The binder in this study covers a mostly helical face of an acyl carrier protein from Micromonosporaceae. Leucine, valine and methionine side chains lie along that face, with serines, threonines and acidic residues around them and short loops joining the helices.

Target sequence: MSTDLQTMVRDRIAQVLTDVTPAELDMSADLADQYGLTSLNKVLLVMSVCDESGVDVAHFTEQDVAAVRSGDDLVTALTAHQGAVA

Starting binder, a 94-residue helical miniprotein: MDEEERRRRRRERLERELREAASFFYRRFLPLLKHADEDGESREKIASRLKALRQLLRLAIRILAKEYDVTEEEVEEMLGEALERIKRFREEQQ

Computed backbone of the complex, before any changes:
Amino acid sequence: MSTDLQTMVRDRIAQVLTDVTPAELDMSADLADQYGLTSLNKVLLVMSVCDESGVDVAHFTEQDVAAVRSGDDLVTALTAHQGAVA
Amino acid sequence: MDEEERRRRRRERLERELREAASFFYRRFLPLLKHADEDGESREKIASRLKALRQLLRLAIRILAKEYDVTEEEVEEMLGEALERIKRFREEQQ
Repeated sequence: MSTDLQTMVRDRIAQVLTDVTPAELDMSADLADQYGLTSLNKVLLVMSVCDESGVDVAHFTEQDVAAVRSGDDLVTALTAHQGAVA
Repeated sequence: MDEEERRRRRRERLERELREAASFFYRRFLPLLKHADEDGESREKIASRLKALRQLLRLAIRILAKEYDVTEEEVEEMLGEALERIKRFREEQQ
């Protein structure tokens, strides 16, 4: 029933980065600056977490994707879209 | 270093980024499509995932074109080449 979004997001970020484990990942860190996340891999990451959480990715704009800088930002964005579909 | 060498280095970075993205797509999304069929997931669910992926890829192409100061068409061509290379490699290995 309850899905732990933070754990799921942590796992997917570690999967895209490949050289950091979920436990090692700092969810507050800027993914591009600290872990080298590329712009395209950020978009694919967003797709991956939306697919797993059931959030409709079509609502993410270019600005929304740009605003996601950390794992915590991504969890917040997913939570917002789950609770208030616009 | 001159303008053309700087442009060449920028293009090389873009190509590397696209290969890394193609690798992630292959690891994450291609098995999802195969797993969905094996697990009995509906074709509507698979189609919805493909539609969402296509929408996001259009957005990614736009972002990359701005970031690397190249046309969207060039980014799309480079991405298509990266994906096709991985697909052909796998088909020939089978």

Nothing here was tested in the lab; all structures and effects on binding come from a model. Each step makes a few swaps in the binder and compares the result with the reference, the best design so far. The first reference is the starting binder, which the model cannot place on the target with confidence.

## Step 1: R28S, L56S, A60I

What happens if the binder takes R28S in helix 1 and L56S and A60I in helix 2, none of which starts with a known partner?

Prediction: Binding is about unchanged, and the reference stays. A placement does emerge, with binder S56 against target M47, I60 against target L40 and V43, and S28 free. Gains and losses may be cancelling out.

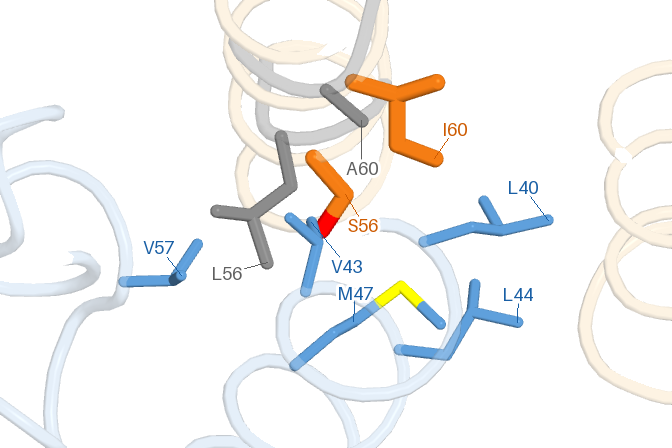
L56S and A60I near target L40, V43 and M47, with old side chains gray, new ones orange and target residues blue. The close-ups each come from a single predicted structure, whose polar contacts are dashed; the text follows the consensus of the predictions, so the two can differ.

## Step 2: E17R, A52M

Back on the unplaced starting binder, what comes of reversing a charge with E17R and lengthening a side chain with A52M?

Prediction: The pair is expected to hurt and is dropped. The placement remains uncertain, so no contacts can explain why.

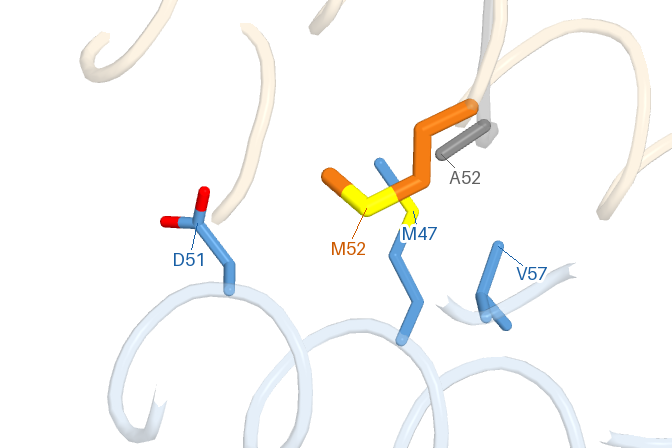
A52M near target M47, D51 and V57.

## Step 3: F29L, A52I, E67H

How does the same binder, still without defined contacts, respond to F29L in helix 1 with A52I and E67H in helix 2?

Prediction: These swaps are predicted to impair binding and are discarded. Again there is no reliable complex in which to look for a cause.

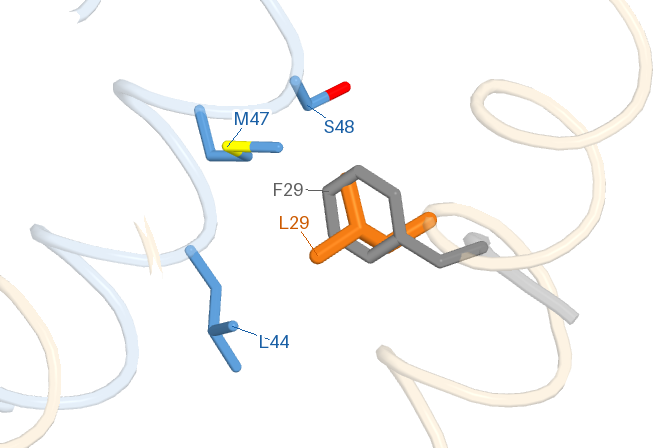
F29L near target L44, M47 and S48.

## Step 4: E17N, L56I

E17N removes a charge and L56I moves a side chain's branch closer to the backbone, both at positions with no established partner. What follows?

Prediction: The modelled interface improves, and this becomes the reference. Binder N17 touches target T38, while I56 settles among target V43, M47 and V57. Isoleucine plausibly suits that nonpolar cluster, though either swap could be responsible.

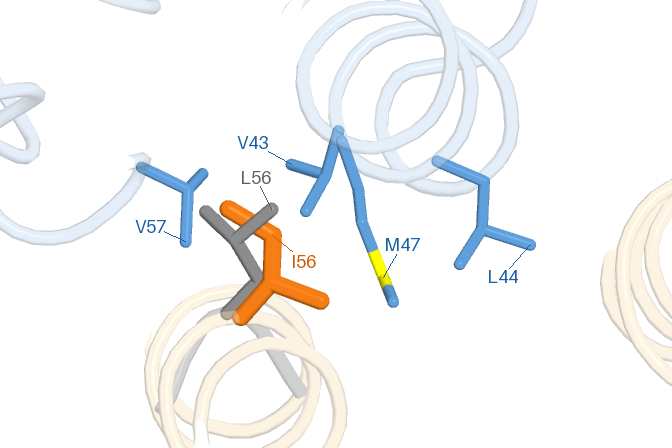
L56I near target V43, L44, M47 and V57.

## Step 5: N17E, A60I

Binder N17 rests on target T38, and binder A60 on target V43. What do N17E, a return to the original residue, and A60I do?

Prediction: The modelled interaction gets stronger, and both are kept. Binder E17 now meets target L40, and I60 spans target L40 and V43, probably burying more nonpolar surface than alanine could. Binder Q55 gains a hydrogen bond to the backbone of target F60. Meanwhile binder L18 leaves target L40, and binder F24 leaves target Q15 and V16.

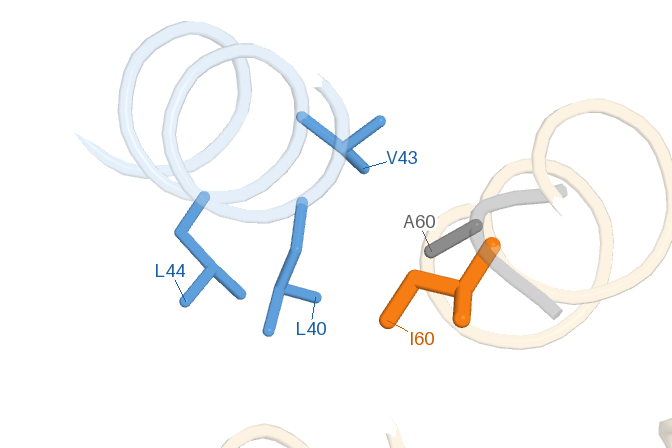
A60I near target L40, V43 and L44.

## Step 6: E17V, F24Y, F29M

In helix 1, E17 touches target L40, F24 covers target L44 and M47, and F29 also meets M47. How do E17V, F24Y and F29M fare?

Prediction: The modelled interface deteriorates, so the reference stands. Binder V17 and Y24 keep their partners, but M29 loses hold of target M47. That loss may matter, as may tyrosine's hydroxyl beside a greasy surface.

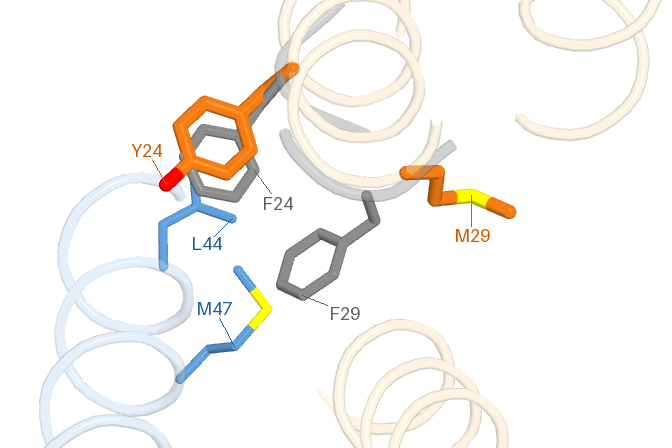
F24Y and F29M near target L44 and M47.

## Step 7: D37R, Q55H, I63F

Binder D37 has no lasting partner, Q55 touches target A58 and bonds to the target F60 backbone, and I63 only grazes target S39, V43, E62 and V65. What about D37R, Q55H and I63F?

Prediction: Predicted affinity is higher, and all three carry forward. Binder H55 hydrogen-bonds to the backbone of target V57 and F60 while resting against V57 and A58. Binder F63 lies on target V43, E62, V65 and A66. R37 stays free, and E17 slips off target L40. The rings are the likely contributors, one supplying polar atoms to exposed backbone, the other filling space isoleucine hardly reached.

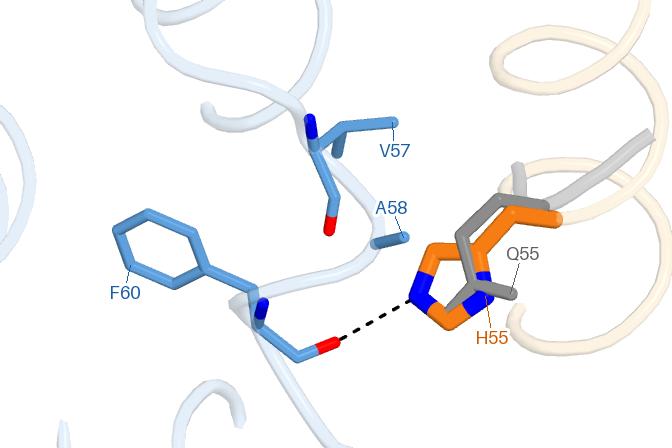
Q55H near target V57, A58 and F60.

## Step 8: F25W, L32I, L59I

Binder F25 leans on target M47, L32 brushes target D51, and L59 sits against target V43 and E62. What is the effect of F25W, L32I and L59I?

Prediction: Together they are expected to hurt, and none is kept. I32 and I59 retain their partners, but W25 loses target M47. So does binder F24, and H55 gives up its bond to target V57. Tryptophan may be too bulky here, unsettling its neighbors.

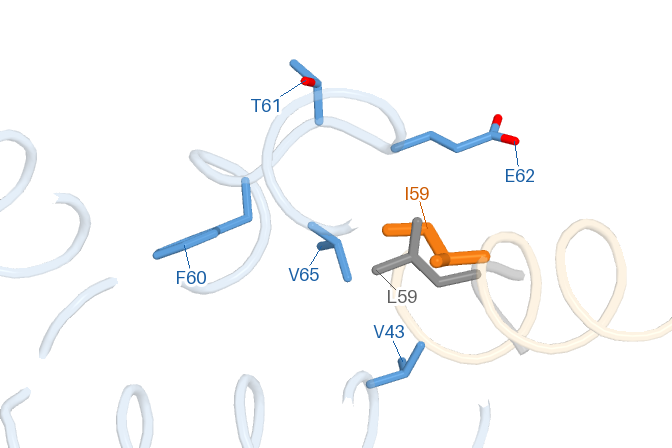
L59I near target V43, F60, T61, E62 and V65.

## Step 9: F24I, I56V, E67Q

Binder F24 covers target L44 and M47, I56 touches target V43, M47 and V57, and E67 hydrogen-bonds to target S39. Where do F24I, I56V and E67Q lead?

Prediction: The modelled interaction gets much weaker, and the variant is set aside. I24 no longer reaches target M47, V56 loses target V43, and Q67 merely skims target S39, although binder F29 picks up target L44. Every swap gives something up, and neutral glutamine is generally a poorer acceptor for a serine hydroxyl than glutamate.

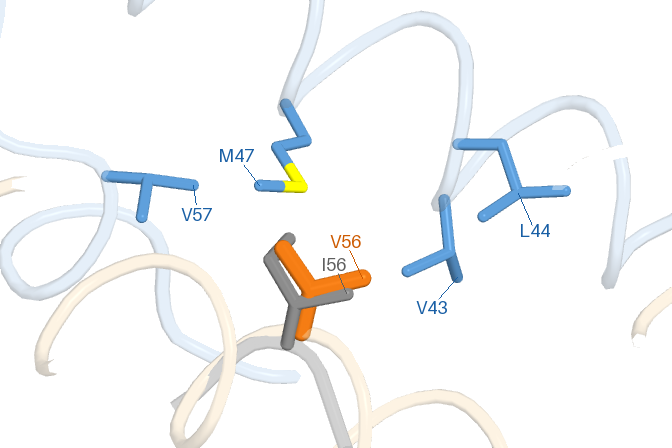
I56V near target V43, L44, M47 and V57.

## Step 10: F25L, R62F, G80D

Binder F25 touches target M47, binder R62 lies along target E62, and G80 in helix 3 has no partner. What do F25L, R62F and G80D bring?

Prediction: The trio is predicted to improve binding and enters the reference. L25 and F62 keep the same partners, and D80 has none. The new contacts appear elsewhere: binder R28 forms a salt bridge with target D51, binder R58 forms one with target E62, and E17 regains target L40. Perhaps removing R62 leaves that glutamate available to R58, but no swap is tested alone.

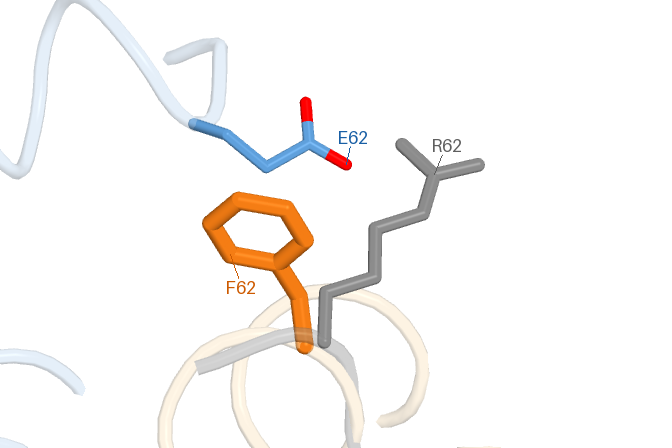
R62F beside target E62.

## Step 11: A21G, R28S

Binder A21 sits against target L40, while R28 lies on target M47 and pairs with target D51. How does shortening both, with A21G and R28S, play out?

Prediction: Predicted affinity is lower, and the reference is unchanged. G21 only grazes target L40 and L44, and S28 makes no lasting contact. The lost salt bridge is a plausible cause, as is glycine, which removes a methyl group and tends to loosen helices.

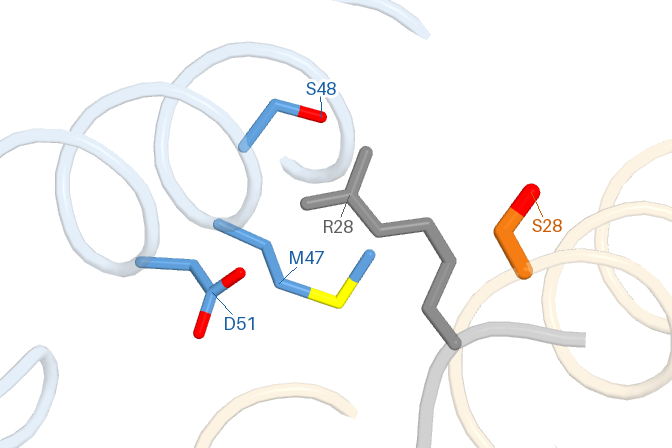
R28S near target M47, S48 and D51.

## Step 12: E38S, I56S, F89E

Binder I56 now touches target M47 and V57, whereas E38 and F89 have no steady partners. What happens with E38S, I56S and F89E?

Prediction: The modelled interaction is about as strong as before, so the reference stays. S56 keeps target M47 but not V57, binder L64 gains target L40, and S38 and E89 remain free. At this stage, position 56 apparently does not need a large nonpolar side chain.

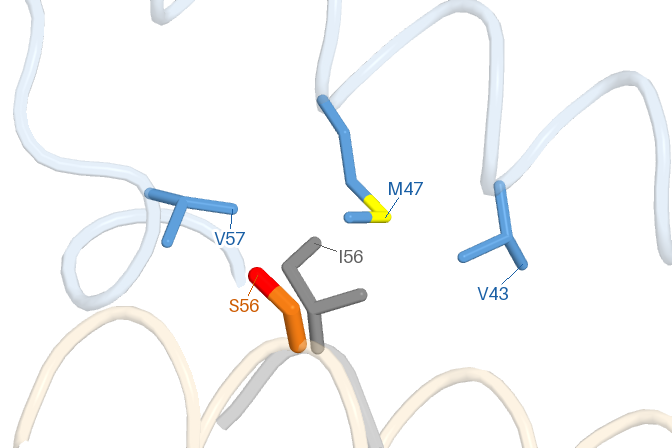
I56S near target V43, M47 and V57.

## Step 13: E20R, R58Y, I60E

Binder E20 brushes target L40, R58 pairs with target E62, and I60 covers target L40 and V43. What results from E20R, R58Y and I60E?

Prediction: The modelled interface deteriorates sharply, and the swaps are dropped. The model can no longer place the binder reliably. Glutamate at 60 would press a charge against nonpolar side chains, and tyrosine at 58 cannot form a salt bridge; either could contribute, as could the charge reversal at 20.

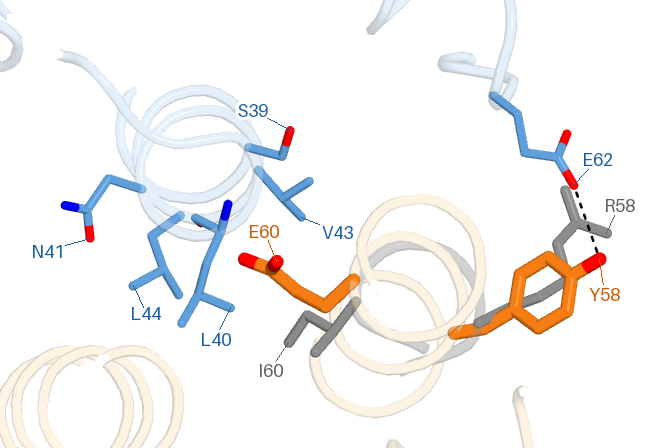
I60E and R58Y near target L40, V43 and E62.

## Step 14: A52Q, I56S, I86V

Binder A52 just reaches target V57, I56 touches target M47 and V57, and I86 has no partner. How do A52Q, I56S and I86V work together?

Prediction: The combination is expected to help and becomes the reference. Q52 rests on target V57, and S56 on target M47. Binder L64 gains target L40, while I60 lets go of target V43. Since I56S was part of a neutral variant in step 12, glutamine taking over the V57 contact is an appealing explanation, though an indirect effect of I86V remains possible.

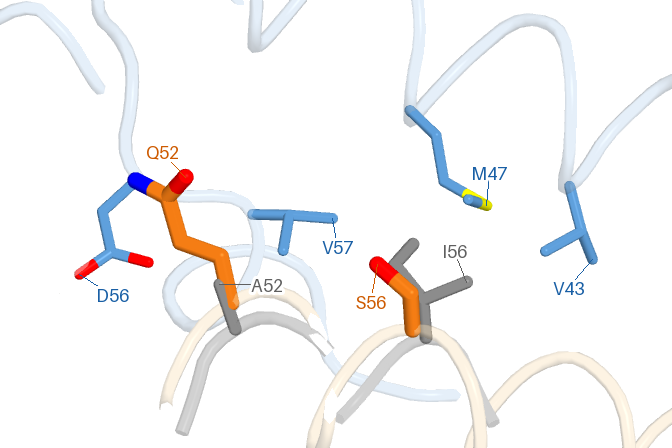
I56S and A52Q near target V43, M47, D56 and V57.

## Step 15: E20I, R28D, E67F

Binder E20 lies against target L40, R28 pairs with target D51, and E67 bonds to target S39. What if they change through E20I, R28D and E67F?

Prediction: Predicted affinity is far lower, and the reference holds. No dependable placement survives. Aspartate at 28 would face the like charge of target D51, and phenylalanine at 67 cannot replace the hydrogen bond, so both are suspects.

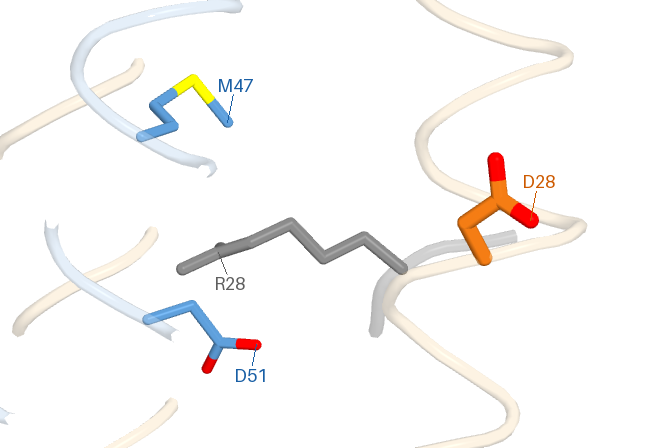
R28D near target M47 and D51, with the variant laid onto the earlier design's pose.

## Step 16: F24L, H55W, S56F

Binder F24 covers target L44 and M47, H55 touches target V57 and A58 and bonds to the V57 and F60 backbone, and S56 meets target M47. What do F24L, H55W and S56F do?

Prediction: The modelled interaction gets weaker, and the variant is not kept. W55 retains the backbone bonds and spreads over target V43, V46, M47, V57 and F60, while F56 reaches target L40, V43 and L44. Binder F29, Q52 and I60 also gain contacts. However, L24 loses target M47, E17 leaves target L40, and R28 parts from target D51. The large rings may displace helix 1, costing more than their added contacts repay.

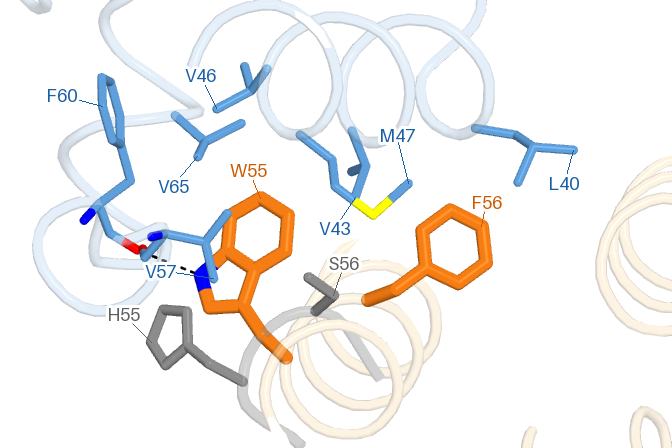
H55W and S56F near target L40, V43, V46, M47, V57 and F60.

## Step 17: E17K, R58K, L59S

Binder E17 bonds to target T38 and touches target L40, R58 pairs with target E62, and L59 lies on target E62 and V65. What comes of E17K, R58K and L59S?

Prediction: They are predicted to impair binding severely and are discarded. The binder's position becomes uncertain. R58K preserves the charge, so suspicion falls more on K17, which cannot accept a hydrogen bond, and S59, which strips away nonpolar surface.

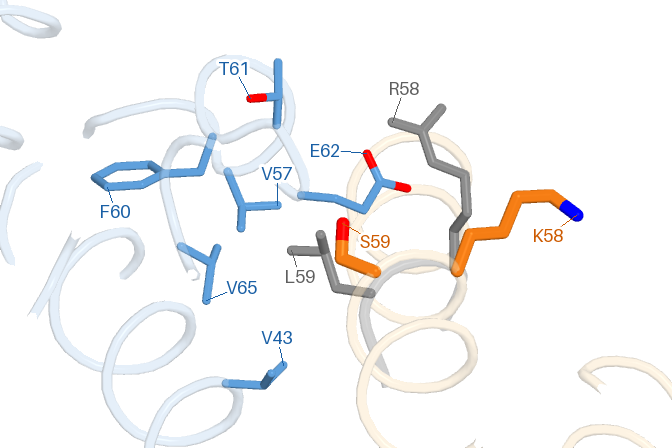
L59S and R58K near target V43, E62 and V65, with the variant laid onto the earlier design's pose.

## Step 18: E20D, F29Q, E67K

Binder E20 touches target L40, F29 currently has no steady partner, and E67 bonds to target S39. How does the design respond to E20D, F29Q and E67K?

Prediction: The modelled interface deteriorates greatly, leaving the reference in place. None of the new residues holds a contact, binder R28 loses target D51, and L64 loses target L40. Aspartate may be too short at 20, and lysine cannot take over glutamate's role as an acceptor at 67.

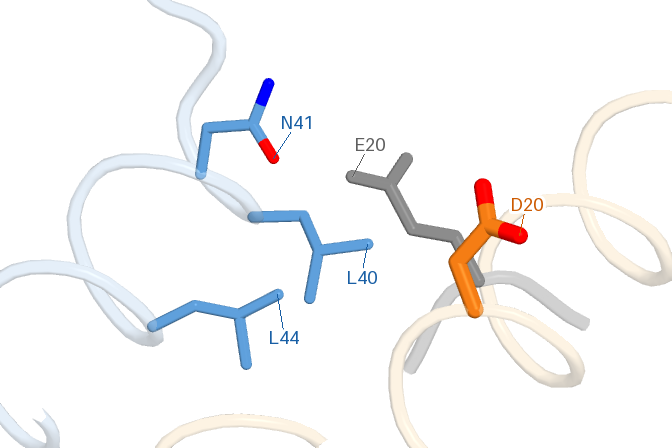
E20D near target L40, N41 and L44.

## Step 19: E12A, K45R

Neither binder E12 in helix 1 nor K45 in helix 2 makes lasting contact with the target. What is the effect of E12A and K45R?

Prediction: Predicted affinity is essentially level, and the swaps are not adopted. Both positions stay out of the interface, which probably explains the indifference.

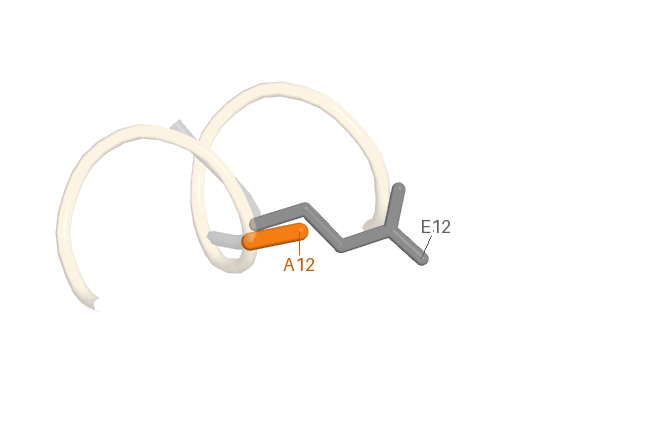
E12A, with no target residue close enough to be drawn.

## What this target wants

The best design is the one from step 14, with a confidently modelled interface and far better predicted binding than the start. It carries F25L, D37R, A52Q, Q55H, L56S, A60I, R62F, I63F, G80D and I86V.

Final sequence: MDEEERRRRRRERLERELREAASFLYRRFLPLLKHAREDGESREKIASRLKQLRHSLRLIIFFLAKEYDVTEEEVEEMLDEALERVKRFREEQQ

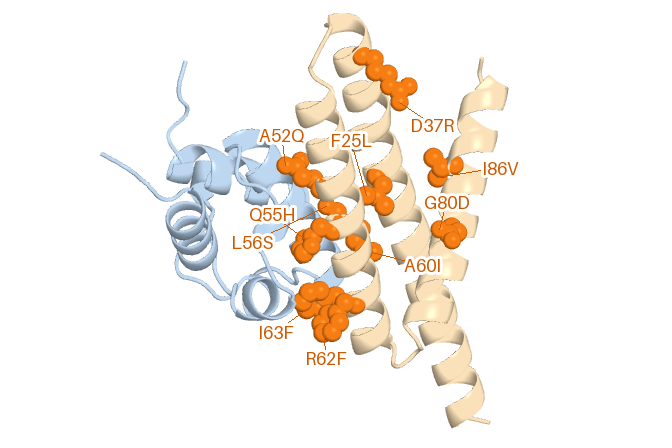
The final complex, with the target pale blue, the binder pale orange and side chains that differ from the start as orange spheres.

Because the swaps came in groups, the lessons for single positions are inferences. The predictions favor nonpolar cover for the target's greasy patch: binder A21, I60 and L64 on target L40, F24 on target L44 and M47, L59 on target V65, and F63 across target V43, V65 and A66. At binder 52 and 56, glutamine against target V57 and a small serine against target M47 are enough.

Around that patch they favor matched polar partners. Binder R28, K51 and R58 form salt bridges with target D51, D56 and E62, respectively. Binder E17 and E67 hydrogen-bond to target T38 and S39, H55 bonds to the backbone of target V57 and F60, and the long side chain of E20 rests on target L40.

They disfavor acids at binder 28 and 60, shortening at 21 and 59, and tryptophan at 25. Every variant replacing binder E20, F24 or E67 is predicted to bind less well. So is the one with large rings at both 55 and 56, which suggests that extra bulk is worth avoiding when it costs the surrounding contacts.